The target is a single-stranded DNA-binding protein from Pseudomonadota, possibly just one domain of it.

Target sequence: MDRASFELIGNVGKLEIKPTNSGRQVAIISLATSERWKTEDGEKHERTYWHRVAVFAPAKVALIASMVQQGTRLRLVGQIRPGSWEDERGQTRYTVEFVISGVGEVEILARGKPKADAERAADKANASGSTGSARRTPA

The starting binder is an antibody Fv: VH: QVQLQQSGAELSKPGASVKMSCKASGYTFTVNLLHWIKQRPGQGLEWIGYILINTGNTEYNQNFKDKATLTADKSSSTAYMELSSLTSEDSAVYYCARLYRAPLYWGQGTTLTVSS VL: DIQLTQSPSSLAVSAGDNVTMSCKSSQSFFYNGGKFIFIAWYQQKPGQSPKLLIYWTSDRASGVPDRFTGSGSGTDFTLTISRVQVEDLAIYYCHQLDLRMTFGGGTKLEIK

A model of the two together, with the target as the first chain:
């Protein structure tokens, strides 16, 4: 059976709850994951990746809205959906979306820090100059 | 601050219906999830159900599916609970509560007295 | 749905004493299909609505004295009140933080 799935374990940066055209709501989660490694000369490195995940199932959206905040540690399982659009110059642009619907999973693994502390930690992680991390704005 | 203002005390007769309200105000997130909780005198807390004010979506405790009806008015951020076919067992304080970032924020309660 | 069992159902102590009350879950989970079991503790004084003390099992709500401590994991959770004050006379409820609410039966604390 065909499958294109993702699993992400990380910490929430930004959370937005937006209406859809059908009158339902979608949760848009910005989730940070990090890689850490050490070079042969003992130098430590860290790289942070930001992932945008869209959650559509009403019960999962309600859970997220009620219990998830910046800094919350989540396990997210869902579907990888490639997409494309045409820019103003007529060029095709490709996207990869992470989507959680009725069959996906949203698991809360830890509360995380209070909002103020989580914001400061996120700001410091984003300001790291030792990583070449690709930061995506949630949208 | 989030505030939940509930409607005033109700005195009803057996067999009647009553509708009480809970208005949410203060800083609002885009999702307003309100719970309703029953407490009979000297008894513990019983969950009735919740409503998402923004969408009207509801979920009920099975014990209350035929007793309570939850509705909402999105424009005024007000949730309503109607209790039908009242009996003396429905005499209680009824709380609305908002679940926000894991804690519940409680209204002041509405006392319902059902007497013959 | 889980069930929460609180014990004891009541206790009476002198001001200045330390007390511990228990909340036990019918399920033992750290990871469970989109939820992780977290307990909140509420204080209800006579004639008042419940007031939040502890959420996320161990985090004290704003304005709650540090003599209130929540702890536990798995199925066993506790609320500890050190140096109990006269104003702590109340019924204490545990509650699972979930969309479908589960409340414990309560522990009544009396101060002599």
């Amino acid at each position: 059976m065909d499958r294109a799935s993702f699993e992400l374990i990380g910490n929430v940066g930004k959370l937005e709850i937006k209406p859809t055209n059908s009158g339902r709501q979608v949760a848009i989660i910005s989730l940070a994951t990090s890689e850490r490694w050490k070079t042969e000369d003992g130098e430590k490195h860290e790289r942070t990746y930001w992932h945008r995940v869209a959650v559509f199932a009403p019960a999962k959206v309600a859970l997220i809205a009620s219990m998830v905040q910046q800094g919350t540690r989540l396990r997210l399982v869902g579907q990888i959906r490639p997409g494309s659009w045409e820019d103003e110059r007529g060029q095709t642009r490709y996207t990869v979306e992470f989507v959680i619907s009725g069959v996906g999973e949203v698991e809360i693994l830890a509360r995380g820090k209070p909002k103020a502390d989580a914001e400061r930690a996120a700001d410091k992680a984003n300001a790291s100059g030792s990583t070449g991390s690709a930061r995506r704005t949630p949208a | 601050q989030v505030q939940l203002q509930q409607s005033g005390a109700e005195l009803s007769k057996p067999g009647a219906s009553v509708k009480m309200s809970c208005k949410a105000s203060g800083y609002t997130f885009t999702v307003n999830l309100l719970h309703w909780i029953k407490q009979r005198p000297g008894q513990g807390l019983e969950w009735i159900g919740y409503i998402l004010i923004n969408t009207g979506n509801t979920e009920y405790n099975q014990n209350f599916k035929d007793k309570a009806t939850l509705t909402a008015d999105k424009s005024s951020s007000t949730a309503y609970m109607e209790l039908s076919s009242l009996t003396s067992e429905d005499s209680a304080v009824y709380y609305c509560a908002r679940l926000y970032r894991a804690p519940l924020y409680w209204g002041q309660g509405t006392t319902l007295t059902v007497s013959s | 749905d889980i069930q929460l069992t609180q014990s004891p159902s009541s206790l009476a102590v002198s001001a200045g004493d330390n007390v511990t009350m228990s909340c036990k879950s019918s399920q033992s989970f750290f990871y469970n299909g989109g939820k992780f079991i977290f307990i909140a503790w509420y204080q209800q004084k006579p004639g008042q609505s419940p007031k939040l003390l502890i959420y996320w099992t161990s985090d004290r709500a704003s304005g709650v004295p540090d003599r209130f401590t929540g702890s536990g994991s798995g199925t066993d959770f506790t609320l500890t009140i050190s140096r109990v004050q006269v104003e702590d006379l109340a019924i204490y409820y545990c509650h699972q933080l979930d969309l479908r609410m589960t409340f414990g039966g309560g522990t009544k604390l009396e101060i002599k």

The site centers on the target's helical stretch from Pro58 to Met67, with Gln69 just beyond. Strand residues Ile17 and Gln25 also contribute, as does the segment from Glu107 to Arg111.

All structures and outcomes here are computed, and no affinity has been measured. Each variant is compared with the parent, the best design up to that point. Numbering runs sequentially along each chain, rather than by an antibody scheme. Binder residues are marked VH or VL, and unmarked residues belong to the target.

What does VH L33V do in CDR-H1, where leucine only grazes Ala62 and Ser66?

Prediction: Binding is improved, and this variant becomes the parent. Valine packs against Ala62. Its shorter, branched side chain probably fits more comfortably against the helix.

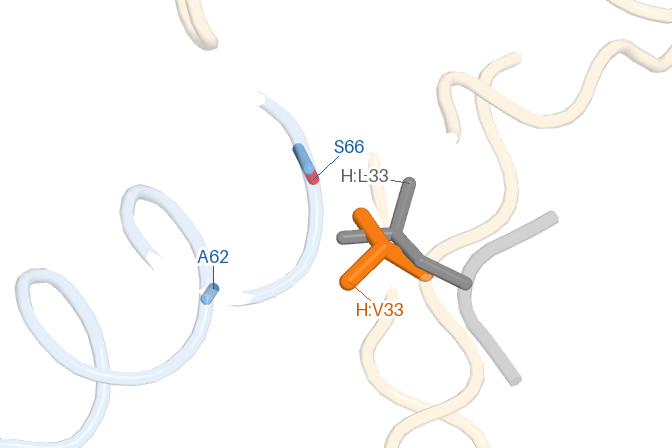
VH L33V beside Ala62 and Ser66, with the old side chain gray, the new one orange and target residues blue. Throughout, dashed lines are the polar contacts of just the one model drawn; the description keeps to bonds found in a majority of the models.

How does VL W56D fare in CDR-L2, where tryptophan rests against Met67, Ile108 and Arg111?

Prediction: The mutation is deleterious, and the complex cannot be modelled with confidence. Aspartate could in principle pair with Arg111, but it probably cannot replace a broad ring covering nonpolar surface. The parent stays.

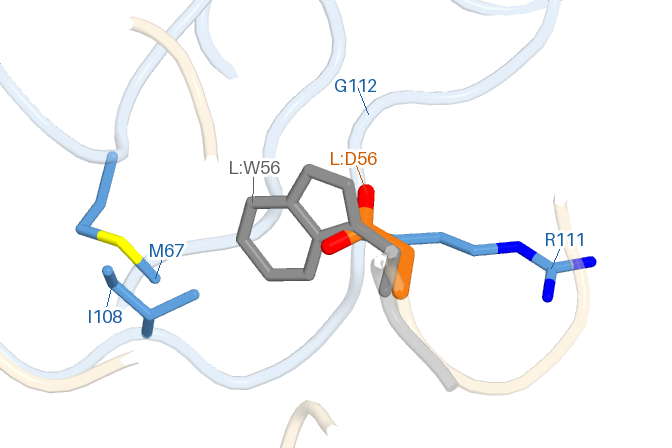
VL W56D on the parent's pose, with Met67, Ile108, Arg111 and Gly112.

What follows from VH Y50G, at a CDR-H2 tyrosine that just brushes Ala59?

Prediction: Binding is greatly reduced, with no reliable pose, so tyrosine is kept. One faint contact does not explain this. The ring may support neighboring binder loops, whereas glycine would leave a cavity and a looser backbone.

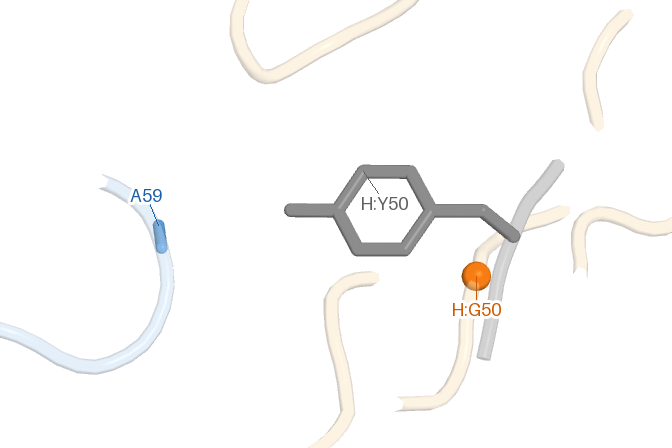
VH Y50G near Ala59.

What happens with VH N57Y, where the CDR-H2 asparagine lies against Pro58?

Prediction: The mutation is beneficial and is carried forward. Tyrosine reaches both Pro58 and Ala59. Aromatic rings stack well on proline, which may explain why it suits this end of the helix.

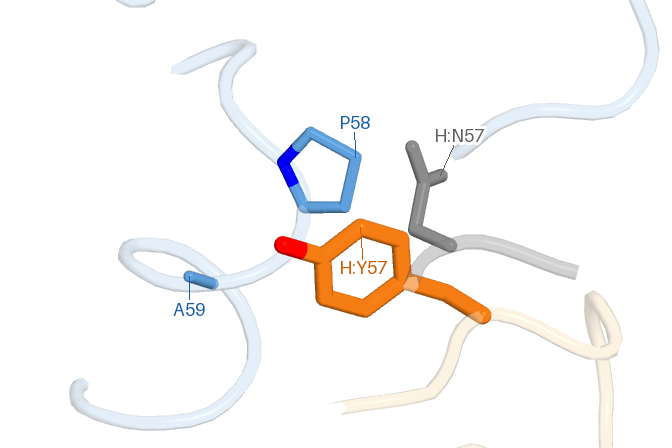
VH N57Y with Pro58 and Ala59.

What is the effect of VL Y55V? This framework tyrosine touched Arg111 in the starting design but has no stable target contact in the parent.

Prediction: Binding is essentially unchanged, and the parent stays. Valine makes no lasting contact either, so the ring appears dispensable here.

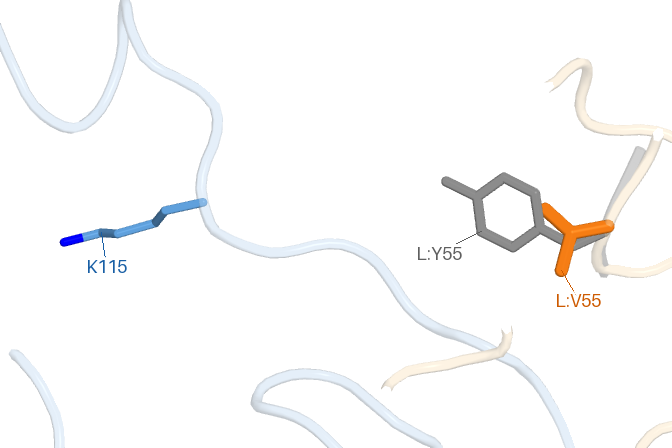
VL Y55V near Lys115.

And VL Y55F, which removes only the hydroxyl from that same uncontacted tyrosine?

Prediction: The mutation is neutral and is not adopted. Phenylalanine also stays clear of the target, suggesting that the hydroxyl contributes little.

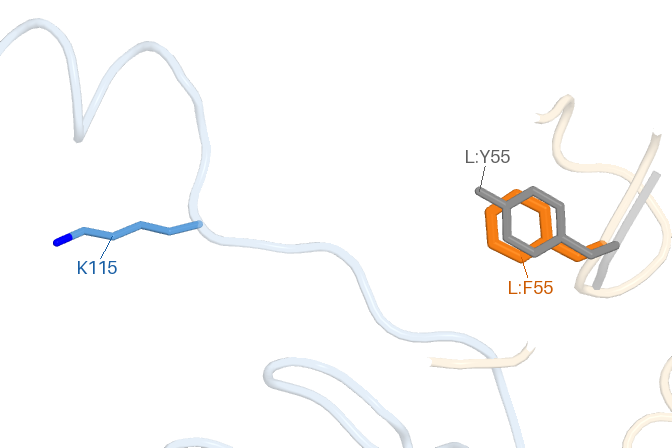
VL Y55F near Lys115.

How do VH T55D/VL Y31S perform together? The CDR-H2 threonine touches Gln25, and the CDR-L1 tyrosine touches Ile9 and Leu109.

Prediction: Binding is improved, and both mutations enter the parent. VH Asp55 packs against Arg24, forming a salt bridge and a backbone hydrogen bond, while VL Ser31 has no stable contact. Three contacts appear: VH Tyr50 with Ala62, VH Asn54 with Gln25, and VL Tyr55 with Arg111. VH Thr30 loses its backbone hydrogen bond to Gln25, and VH Leu52 leaves Ala62. Charge pairing is a plausible cause, but this variant cannot separate the two mutations.

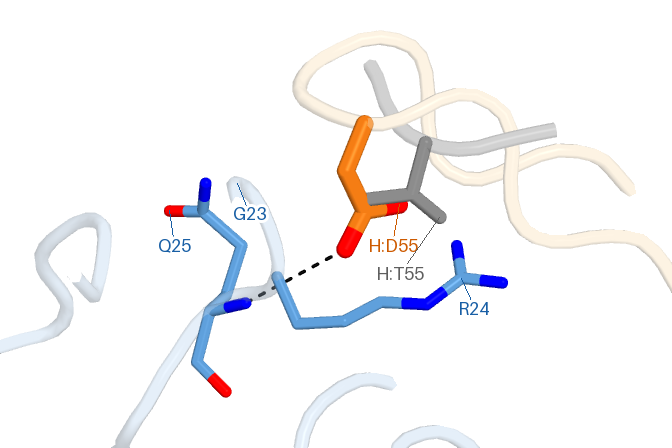
VH T55D with Gly23, Arg24 and Gln25.

What does VL I37D do, at a CDR-L1 isoleucine with no stable target contact?

Prediction: Binding is about the same, so isoleucine stays. Aspartate finds no partner, and VL Trp56 loses touch with Met67. The charge probably lies too far from the target to matter.

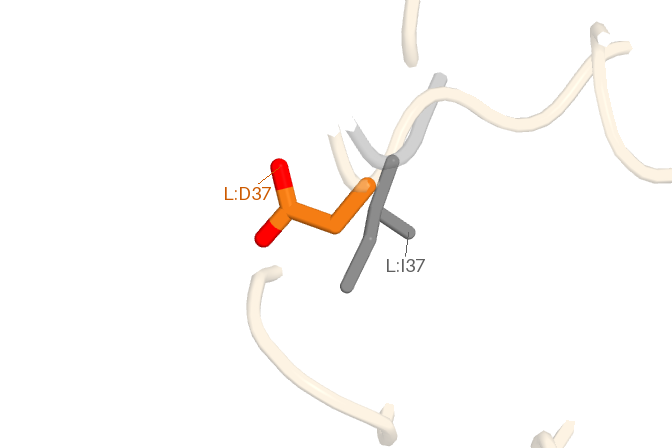
VL I37D, with no target residue close enough to draw.

What comes of VH D55S, replacing the aspartate that packs and bonds with Arg24?

Prediction: The mutation is deleterious, and aspartate is retained. Serine only skims Gly23 and Arg24. The earlier contacts of VH Thr30 with Gln25 and VH Leu52 with Ala62 return, but apparently do not compensate. This single change supports a role for the acidic side chain in this parent.

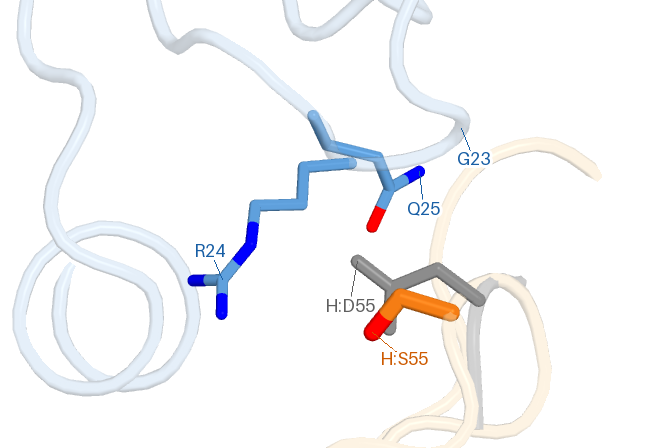
VH D55S with Gly23, Arg24 and Gln25.

How does VH R101T fare in CDR-H3? The arginine makes a backbone-to-backbone hydrogen bond with Ser66, and both packs and hydrogen-bonds with Gln69.

Prediction: Binding is sharply reduced, no dependable pose emerges, and the parent stays. Threonine may be too short to reach Gln69, and its branching near the backbone could disturb the loop shape that pairs with Ser66.

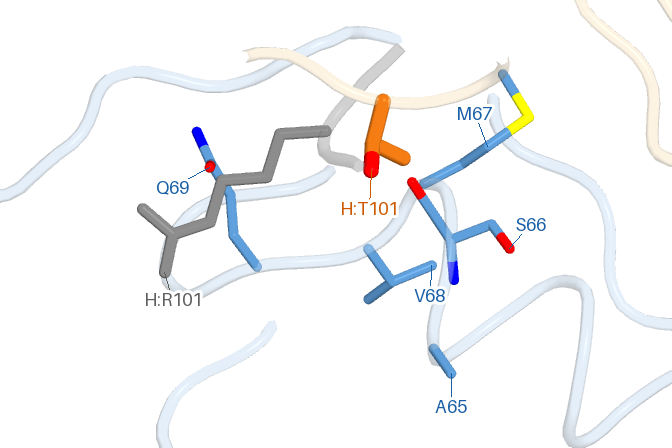
VH R101T on the parent's pose, with Ala65, Ser66, Met67, Val68 and Gln69.

What about VH T30S/VL I37D? The CDR-H1 threonine grazes Ile17, while the isoleucine has no lasting target contact.

Prediction: The pair is neutral and is set aside. Neither new residue engages the target, VL Tyr55 loses Arg111, and VL Trp56 loses Ile108. Both mutated positions seem peripheral.

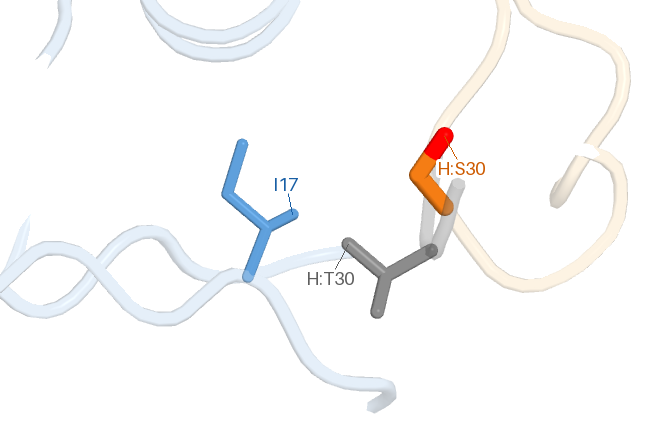
VH T30S near Ile17.

What results from VH Y50R/VL L99D? The tyrosine now packs against Ala62, and the CDR-L3 leucine against Ala62 and Leu63.

Prediction: The pair is strongly deleterious, so the parent stays. Arginine just brushes Ala59 and Ala62, aspartate keeps only Leu63, and VL Tyr55 loses Arg111. Burying charges against this nonpolar helix face is probably costly, though neither mutation can be blamed individually.

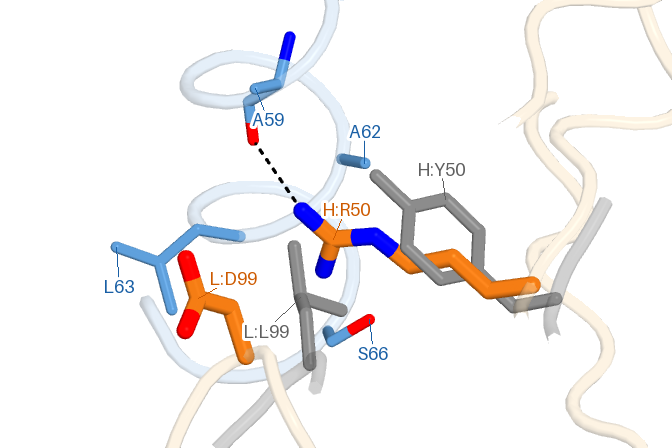
VH Y50R/VL L99D with Ala59, Ala62, Leu63 and Ser66.

What do VH I53V/VH P103I/VL L97V do together? The CDR-H2 isoleucine and CDR-H3 proline have no stable target contacts, and the CDR-L3 leucine grazes Met67.

Prediction: Binding is improved, and all three are carried forward. VL Val97 and VH Ala102 now pack against Met67, while the two new VH residues stay off the target. The VH Asp55 salt bridge with Arg24 disappears, as do the contacts of VL Tyr55 with Arg111 and VL Trp56 with Met67. Rearranged packing around Met67 may outweigh these losses, but no single mutation can take the credit.

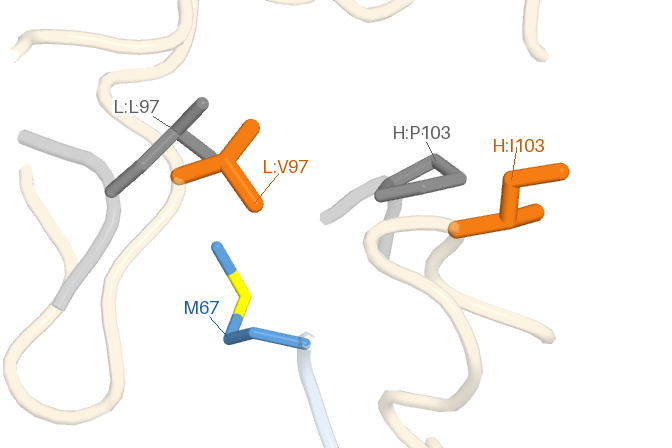
VL L97V and VH P103I with Met67.

How does VH Y57L compare, replacing the ring that lies on Pro58 and Ala59?

Prediction: Binding is reduced, and tyrosine is kept. Leucine touches the same two residues, but the pose shifts and VH Tyr50 leaves Ala62. Since tyrosine outperforms both asparagine and leucine, its flat ring probably matters more than hydrophobicity alone.

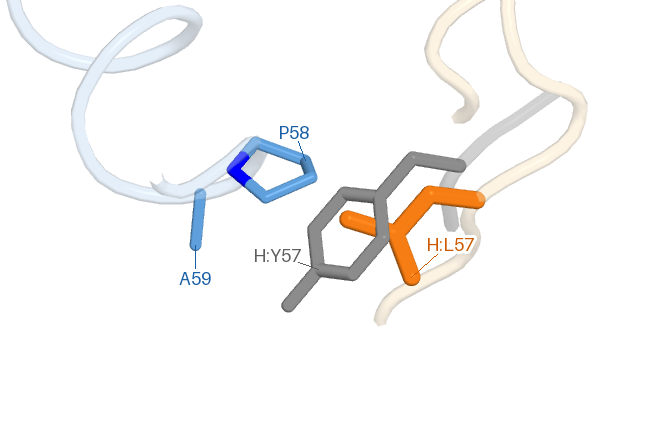
VH Y57L with Pro58 and Ala59, the parent overlaid on the variant's pose.

What happens with VH L99I/VH Y100F in CDR-H3? The leucine packs against Ser66 and Met67, and the tyrosine skims Ala65 and Ser66.

Prediction: These mutations are neutral overall, and the parent stays. Isoleucine keeps only Ser66, while phenylalanine skims the same residues as tyrosine. The pose shifts, bringing VH Val31 onto Gln25, VH Leu52 onto Pro58 and VH Ile103 onto Ala122, but taking VH Tyr50 off Ala62. Gains and losses may cancel.

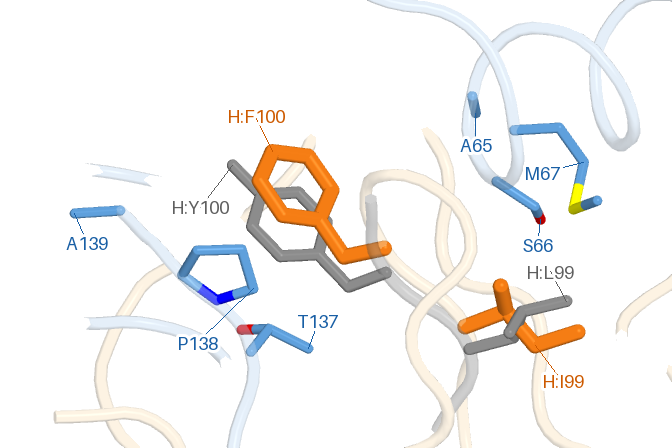
VH L99I/VH Y100F with Ala65, Ser66, Met67, Thr137, Pro138 and Ala139, the parent overlaid on the variant's pose.

What is the effect of VH L52F/VH N54G/VL G34S? In CDR-H2, the leucine has no stable contact and the asparagine packs against Gln25, while the CDR-L1 glycine brushes Glu107.

Prediction: Binding is essentially unchanged, so the parent stays. In a shifted pose, phenylalanine packs against Gln25, Val61, Ala62 and Ala65. The new glycine only grazes Gly23 and Gln25, and serine still brushes Glu107. Any gain from the ring may be offset by losing the asparagine, but these effects are not separated.

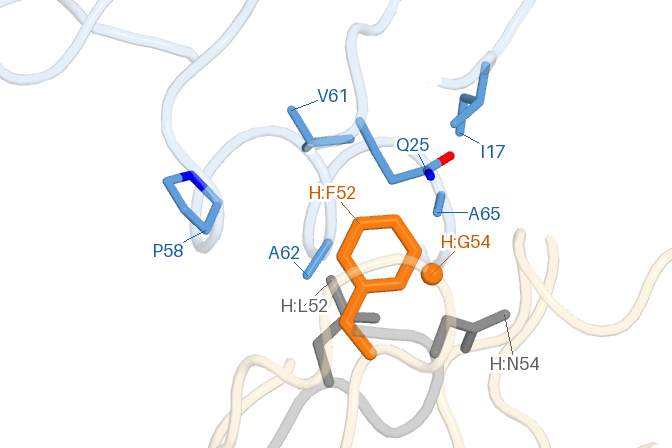
VH L52F/VH N54G with Ile17, Gln25, Pro58, Val61, Ala62 and Ala65.

The best design carries VH L33V/I53V/T55D/N57Y/P103I and VL Y31S/L97V. Its predicted binding is greatly improved over the starting design, and its interface is modelled with confidence.

Final sequence: VH: QVQLQQSGAELSKPGASVKMSCKASGYTFTVNVLHWIKQRPGQGLEWIGYILVNDGYTEYNQNFKDKATLTADKSSSTAYMELSSLTSEDSAVYYCARLYRAILYWGQGTTLTVSS VL: DIQLTQSPSSLAVSAGDNVTMSCKSSQSFFSNGGKFIFIAWYQQKPGQSPKLLIYWTSDRASGVPDRFTGSGSGTDFTLTISRVQVEDLAIYYCHQVDLRMTFGGGTKLEIK

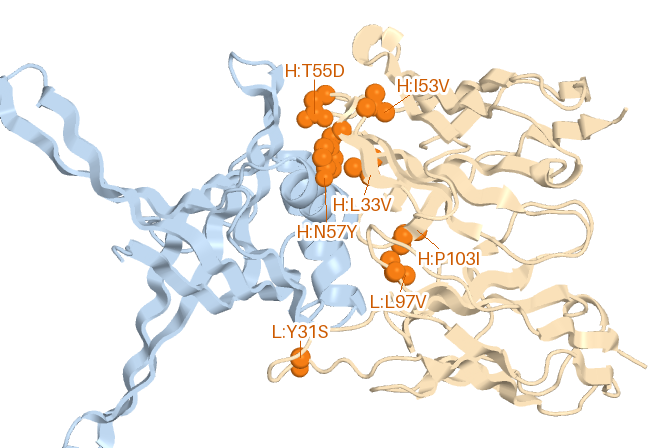
The final complex, with the target pale blue, the binder pale orange and side chains that differ from the start as orange spheres.

The predictions favor close, uncharged packing along the target helix. That means an aromatic ring at VH 57 over Pro58 and Ala59, a compact valine at VH 33 and tyrosine at VH 50 against Ala62, and leucine at VL 99 across Ala62 and Leu63. Met67 is surrounded by nonpolar side chains from VH Leu99, VH Ala102, VL Phe38 and VL Val97. In CDR-H3, VH Arg101 and VH Ala102 pair with the Ser66 backbone, and the long arginine also reaches Gln69.

Beside the helix, the models favor the broad ring of VL Trp56 against Ile108, Ala110 and Arg111, with VL Phe36 on Leu109 and the acidic VL Asp59 paired with Arg111. Aspartate is preferred to serine at VH 55, although its salt bridge with Arg24 does not persist in the final model. VH 30, VL 37 and VL 55 tolerate the substitutions tried. The predictions argue against stripping the rings from VH 50, VH 57 or VL 56, replacing VH Arg101 with a short branched residue, or placing charges against the nonpolar face around Ala62 and Leu63.